The target was an ArsR family transcriptional regulator from Anaerolineales.

Target sequence: METHQIDTLVAFLQAAGQRERLHILGILAESTSSVPELARRMDLRETAVIKHLNRLKRAALVQETAPYTYQLIQNALEQMNRTVFHRGDSQNKETLRQRVLRHYTDGSRLKILPENEEELKEIAGWLSELFEEGTPYPEKEVNERVQQIHPDYAEMRRLMIDFGCMTRSRGIYQKVAKPQ

Starting minibinder sequence: DDDDEDDDLSEDELFERIQVFIDFFERNGADADVIAELREALDNADDEESILKVIRLVFKPFYEFLSSAARRRRRR

All structures, and all gains or losses in binding, were computed rather than measured.

## Candidate 1

The first mutations were p.Phe24Leu + p.Lys60Tyr + p.Phe62Trp. Binder Phe24 lay against target Leu22, Lys60 against target Phe85, and Phe62 against target Phe12, Leu22 and Leu25. The predicted affinity trailed that of the starting sequence by far, so the start remained the working design. No reliable bound structure emerged, leaving no contacts to explain the loss.

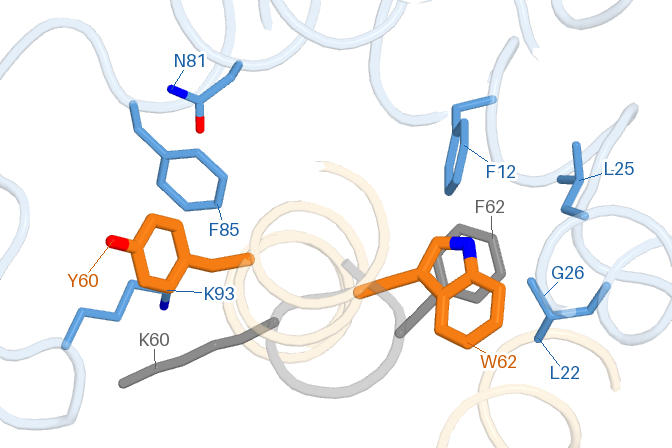
Binder p.Phe62Trp and p.Lys60Tyr, with old side chains gray and new ones orange, near target Phe12, Leu22, Leu25 and Phe85 in blue. Throughout, dashed lines are the polar contacts of just the one model drawn; the text goes by what most predictions agree on, which may be fewer bonds.

## Candidate 2

Before p.Val20Ile + p.Lys60Arg, binder Val20 touched target Gln18, and Lys60 touched target Phe85. Once mutated, the binder was predicted to grip more tightly, and it became the working design. Ile20 reached target Arg19 as well as Gln18, Arg60 kept the Phe85 contact, and binder Asp6 gained a salt bridge to target Arg21. Isoleucine's extra carbon may have improved packing, though neither mutation was tested alone.

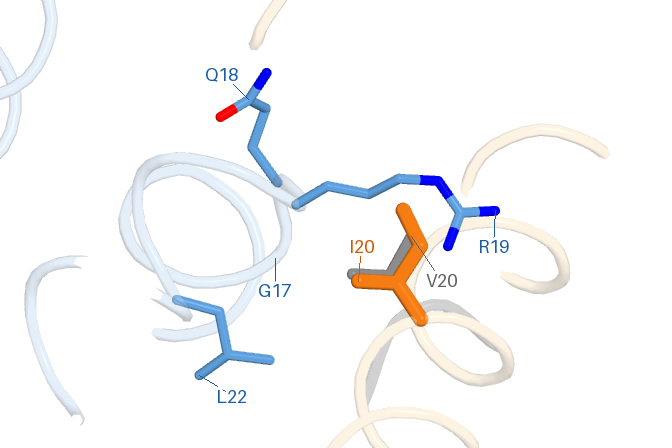
Binder p.Val20Ile beside target Gln18 and Arg19.

## Candidate 3

In p.Asp3Glu + p.Arg56Ala, the outgoing Asp3 touched target Arg55 and paired with target Arg58. Binder Arg56 lay against target Leu9, Val84 and Phe85, hydrogen-bonding to the Val84 backbone. Predicted binding dropped sharply, and the pair was discarded. Glu3 held no stable contact, and Ala56 reached only target Leu9. Losing the salt bridge, the arginine's reach or both could have been responsible.

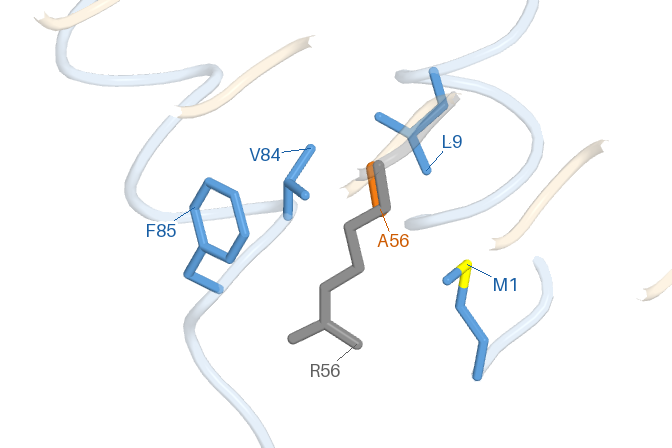
Binder p.Arg56Ala with target Leu9, Val84 and Phe85.

## Candidate 4

Next came p.Leu14Met + p.Arg56Ala + p.Phe59Leu. Binder Leu14 touched target Leu13, Arg56 sat as before, and Phe59 contacted target Phe12, Met80, Asn81, Val84 and Phe85. Applied to the working design, the set disfavored modelled binding and was not kept. Met14 still met target Leu13, but Ala56 and Leu59 both lost target Val84, and Leu59 retained only target Phe12 and Met80. Shrinking two neighbors together may have left this patch underfilled.

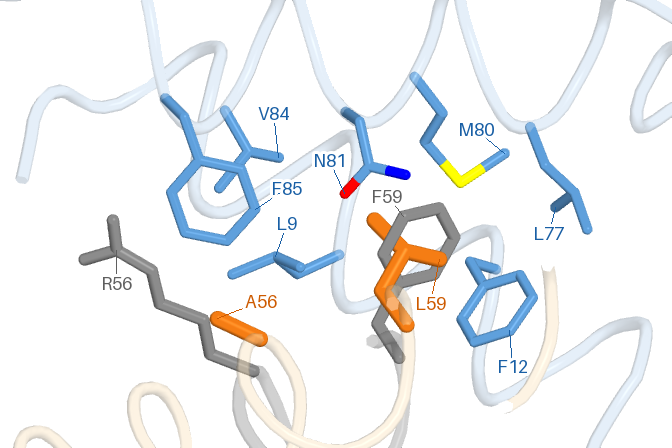
Binder p.Phe59Leu and p.Arg56Ala with target Phe12, Met80, Val84 and Phe85.

## Candidate 5

The binder was altered by p.Asp8Phe + p.Leu14Ile + p.Val58Ile. Asp8 had grazed target Gln14, Leu14 had rested on target Leu13, and Val58 had grazed target Phe12. The predicted grip was tightened, and all three were carried forward. Ile14 kept its partner and Ile58 settled against target Phe12, while Phe8 found no lasting contact. Closer hydrophobic packing was plausible, but no single mutation could be credited.

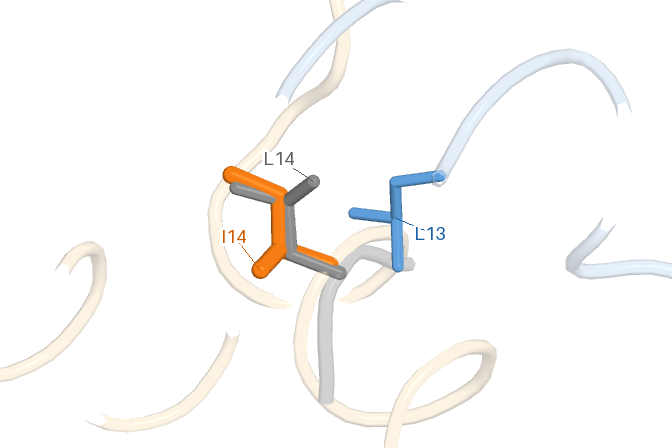
Binder p.Leu14Ile beside target Leu13.

## Candidate 6

The pair p.Ser67Arg + p.Arg73Lys replaced a serine that skimmed target Gln74 and an arginine lying against target Glu30 and Ser31. It likely disfavored complex formation, by a large computed margin, and was dropped. Arg67 had no stable partner, and Lys73 kept both of the arginine's. Elsewhere, binder Arg17 lost its hydrogen bond to target Leu13, and some packing on target Phe12 and Ala16 disappeared. The local contacts did not explain so large a loss.

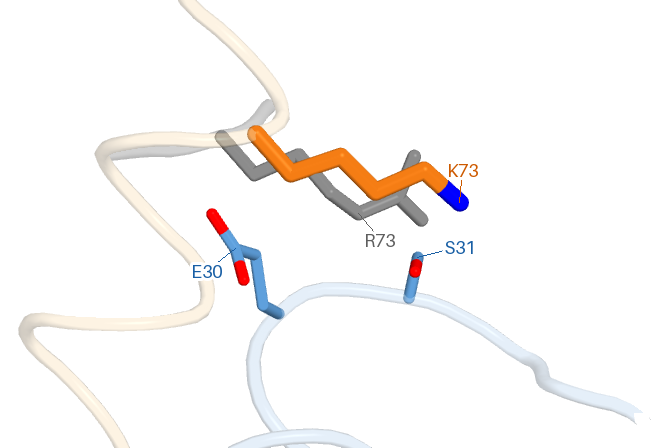
Binder p.Arg73Lys beside target Glu30 and Ser31.

## Candidate 7

Before p.Glu40Arg + p.Ile58Val + p.Ala70Arg, binder Glu40 had no steady partner, Ile58 touched target Phe12, and Ala70 shared a backbone hydrogen bond with target Ala29. The predicted affinity exceeded that of the working design, and the set was adopted. Arg70 lay against target Gln74, the restored Val58 still met target Phe12, and Arg40 stayed unengaged. Binder Asp2 also paired with target Lys51. The longer side chain at position 70 may have helped, and isoleucine at 58 appeared dispensable.

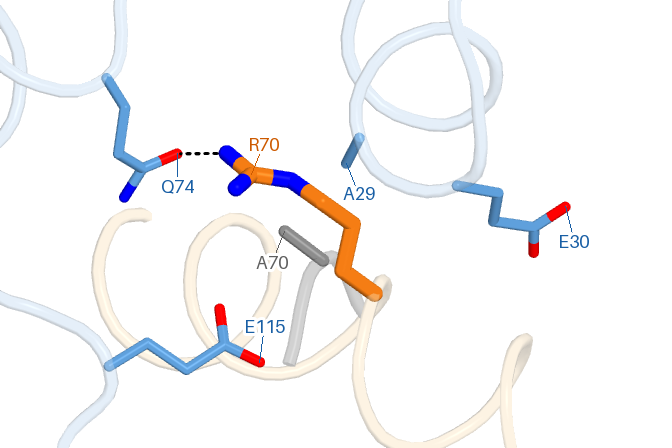
Binder p.Ala70Arg near target Ala29 and Gln74, with the old binder laid onto the new pose.

## Candidate 8

The set p.Arg56Lys + p.Arg60Lys + p.Tyr63Val fell along the binder's third helix. Arg56 had touched target Met1, Leu9, Val84 and Phe85; Arg60, target Phe85; and Tyr63, target Leu77, Glu78 and Asn81. Once mutated, the binder was expected to grip far more loosely, and it was set aside. Both lysines preserved the arginines' packing, but Val63 only brushed target Leu77. Removal of the aromatic ring was the likeliest cause, since valine cannot span the same surface.

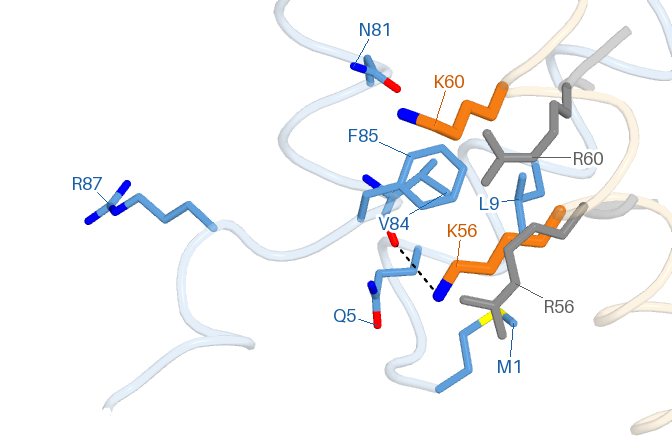
Binder p.Arg56Lys and p.Arg60Lys with target Met1, Leu9, Val84 and Phe85.

## Candidate 9

In p.Asp6Leu + p.Ile55Leu, the original Asp6 made a backbone hydrogen bond to target Gln14 and a salt bridge to target Arg55. Binder Ile55 contacted target Leu9, Phe12 and Leu13. Computed binding dropped, and the working design stood. Leu55 kept the same partners, while Leu6 kept the hydrogen bond but could not form the salt bridge. The missing charge or the altered branching at binder position 55 may have mattered.

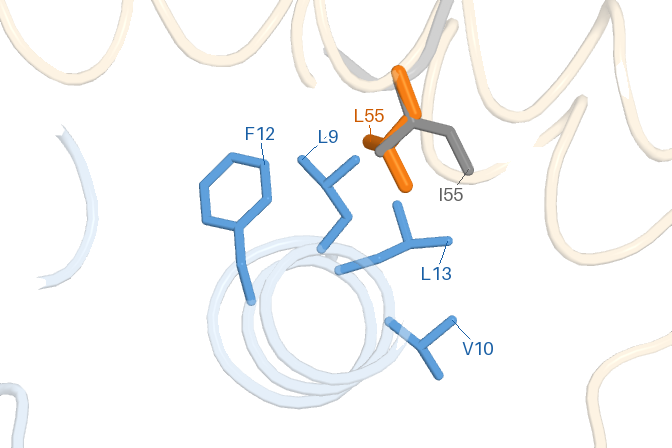
Binder p.Ile55Leu with target Leu9, Phe12 and Leu13.

## Candidate 10

The mutations were p.Leu9Ala + p.Phe62Met + p.Arg71Asn. Binder Leu9 touched target Leu13 and Gln14, Phe62 sat among target Phe12, Ala16, Leu22, Leu25 and Leu77, and Arg71 had no regular partner. Applied to the working design, they strongly disfavored predicted binding and were rejected. Ala9 and Asn71 held no lasting contacts, and Met62 retained only target Phe12 and Leu22. Flexible methionine probably filled this hydrophobic site less well than a ring, though shortening binder Leu9 could also have contributed.

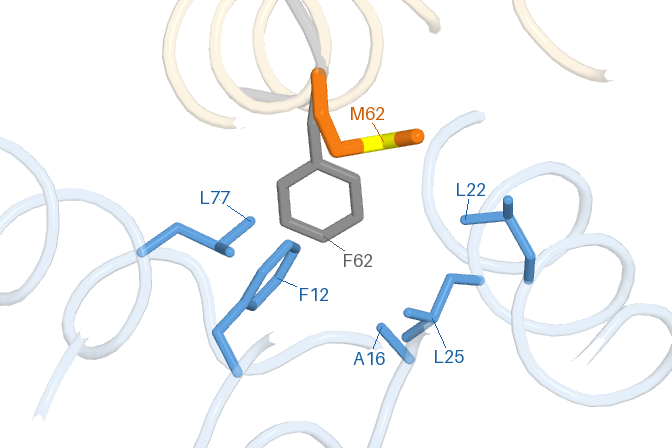
Binder p.Phe62Met among target Phe12, Ala16, Leu22, Leu25 and Leu77.

## Candidate 11

The binder was altered by p.Phe59Leu + p.Pro61Ala + p.Leu66Val. Phe59 had contacted target Phe12, Met80, Asn81, Val84 and Phe85; Pro61, nothing consistently; and Leu66, target Leu25, Ala29 and Leu77. The modelled grip was tightened, giving a new working design.

Leu59 kept every partner except Phe85, and both it and binder Arg60 gained backbone hydrogen bonds to target Asn81. Val66 met target Ala29, Leu72 and Leu77. Ala61 stayed unengaged, but proline distorts helices, so its removal may have let the third helix seat better. That, or the retained Arg56, could explain why Leu59 reached more of the target than in candidate 4.

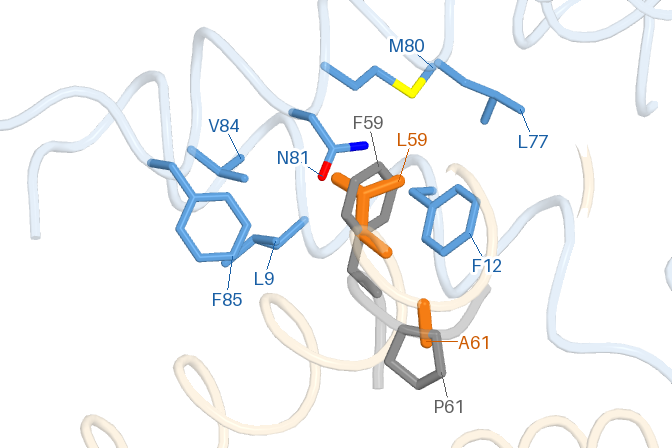
Binder p.Phe59Leu and p.Pro61Ala with target Phe12, Met80, Asn81 and Val84.

## Candidate 12

The pair p.Ser67Arg + p.Arg73Lys returned. Binder Ser67 now had no steady partner, while Arg73 touched target Glu30 and hydrogen-bonded to its backbone. The pair was predicted to leave complex formation essentially unaffected and was not adopted. Arg67 stayed unengaged, and Lys73 only skimmed target Glu30 and Ser31. The contrast with candidate 6 suggested that the cost of a mutation depended on the surrounding sequence.

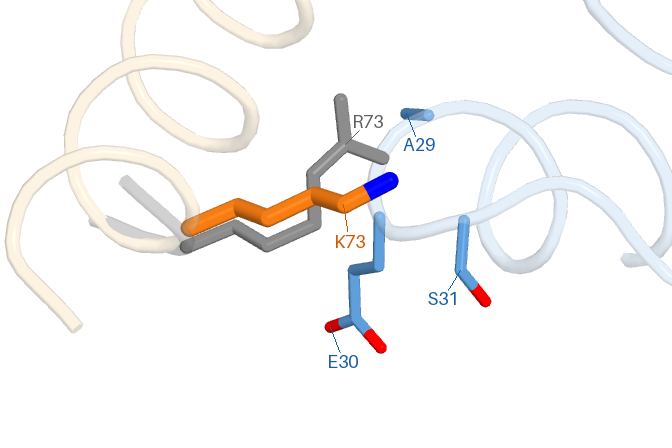
Binder p.Arg73Lys with target Ala29, Glu30 and Ser31.

## Candidate 13

Before p.Asp2Gln + p.Arg56Lys, binder Asp2 grazed target Lys51, and Arg56 contacted target Met1, Leu9, Val84 and Phe85. The predicted affinity roughly equalled that of the working design, which was retained. Gln2 grazed the same lysine. Lys56 lost target Met1 but preserved the other contacts, including a hydrogen bond to the Val84 backbone, so another long, basic side chain apparently sufficed.

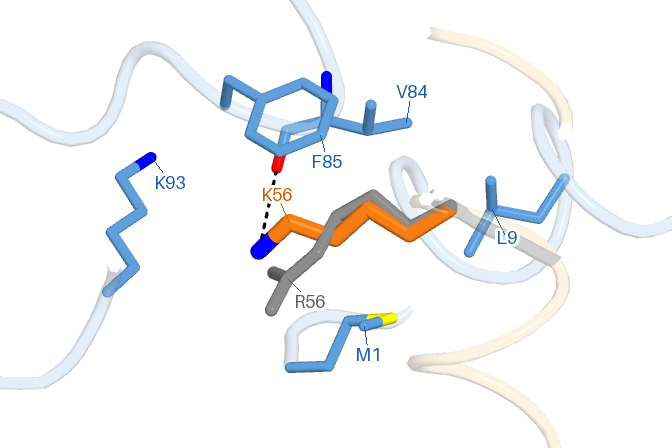
Binder p.Arg56Lys near target Leu9, Val84 and Phe85, with the old binder laid onto the new pose.

## Candidate 14

In p.Arg60Glu + p.Val66Glu + p.Arg73Trp, the outgoing Arg60 engaged target Asn81 and Phe85; Val66, target Ala29, Leu72 and Leu77; and Arg73, target Glu30. Once mutated, the binder was predicted to grip more loosely and was discarded. Glu60 and Trp73 kept their packing but lost hydrogen bonds, as did binder Arg56, and Glu66 lost target Ala29. A carboxylate against two leucines was a plausible liability, because burying charge strips away its water.

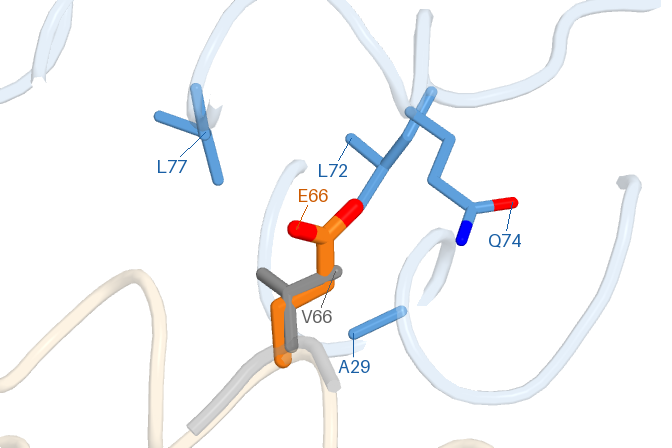
Binder p.Val66Glu with target Ala29, Leu72 and Leu77.

## Candidate 15

The set p.Phe25Tyr + p.Arg56Ala + p.Ser67Arg changed two binder residues without stable partners, plus the arginine spanning target Met1, Leu9, Val84 and Phe85. Applied to the working design, it was about neutral for computed binding and was not kept. Tyr25 and Arg67 remained unengaged, Ala56 touched only target Leu9 and Phe85, and binder Asp4 gained a salt bridge to target Arg55. Arg56 thus seemed dispensable here, despite candidates 3 and 4.

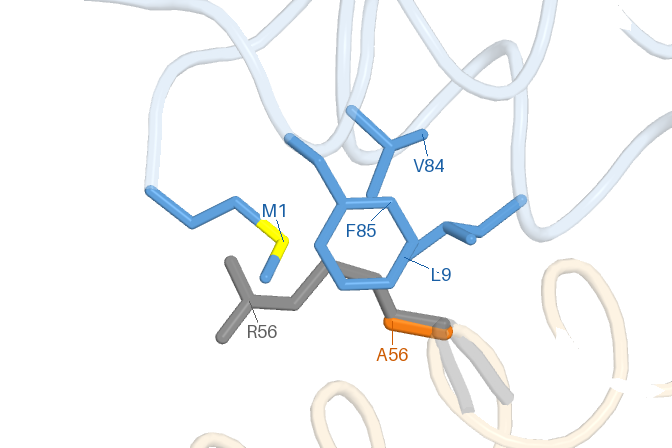
Binder p.Arg56Ala with target Met1, Leu9, Val84 and Phe85.

## Candidate 16

The binder was altered by p.Asp3Glu + p.Ala69Val + p.Arg73Lys. Asp3 had brushed target Lys51, Ala69 had touched target Ala29, and Arg73 had engaged target Glu30. The predicted grip stayed much as it was, and the working design stood. Glu3 held no contact, Val69 added target Glu30, and Lys73 kept the hydrogen bond to that residue's backbone. Unlike in candidate 3, Asp3 had no salt bridge to lose, which may explain the tolerance.

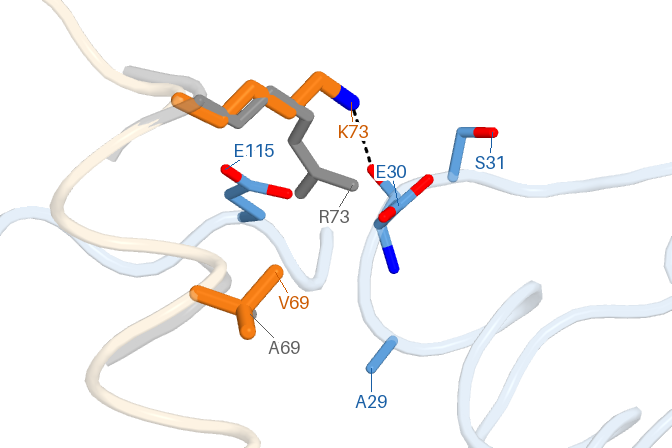
Binder p.Arg73Lys and p.Ala69Val near target Ala29 and Glu30, with the old binder laid onto the new pose.

## Candidate 17

Before p.Glu5Thr + p.Asp7Gly + p.Arg73Lys, binder Glu5 had no fixed partner, Asp7 skimmed target Gln14, and Arg73 engaged target Glu30. The set likely left complex formation about unchanged in the model and was not adopted. Thr5 and Gly7 only grazed target Gln14, and Lys73 grazed target Glu30. These peripheral side chains probably contributed little, although a new salt bridge from binder Asp3 to target Arg21 may have offset a loss.

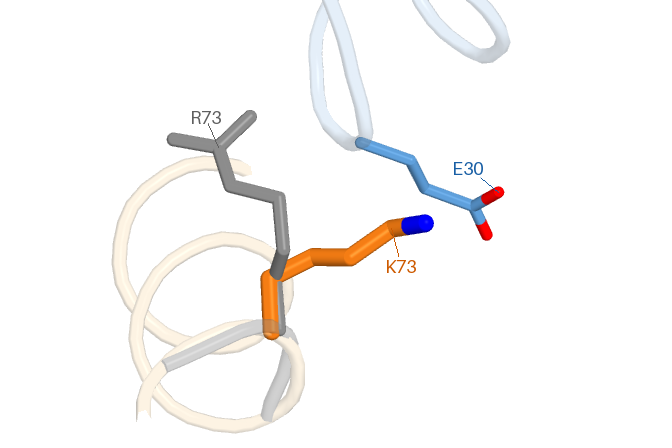
Binder p.Arg73Lys near target Glu30, with the old binder laid onto the new pose.

## What the predictions favored

The best design was candidate 11, predicted to bind far better than the start. It carried p.Asp8Phe + p.Leu14Ile + p.Val20Ile + p.Glu40Arg + p.Phe59Leu + p.Lys60Arg + p.Pro61Ala + p.Leu66Val + p.Ala70Arg.

Final sequence: DDDDEDDFLSEDEIFERIQIFIDFFERNGADADVIAELRRALDNADDEESILKVIRLVLRAFYEFVSSARRRRRRR

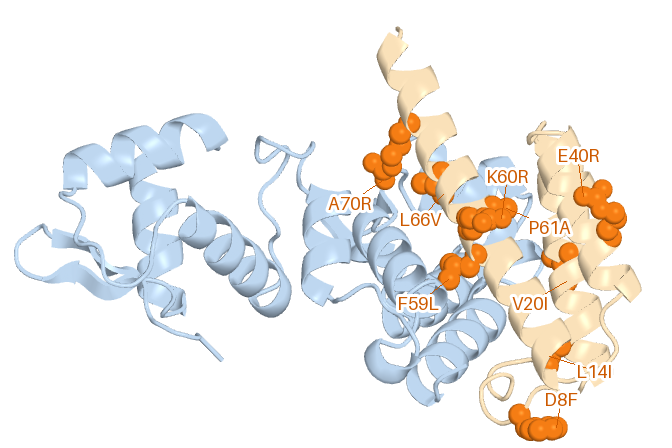
The final complex, with the target pale blue, the binder pale orange and side chains that differ from the start as orange spheres.

The predictions favored two binder helices covering a largely hydrophobic surface. On the first, Ile14, Phe21 and Phe24 covered target Phe12, Leu13 and Leu22, Ile20 met target Arg19, and Arg17 hydrogen-bonded to the target backbone. On the third, the favored pattern was aliphatic side chains at 52, 55, 59 and 66, aromatic Phe62 and Tyr63, arginines at 60 and 70, and alanine in place of proline at 61. Binder positions 56 and 73 tolerated substitution in the final background.

Because mutations came in groups, the warnings remained inferences. The predictions argued against giving up the rings at binder positions 62 and 63, placing charge at 66, or replacing acidic residues near the binder's N terminus while they held salt bridges to target arginines.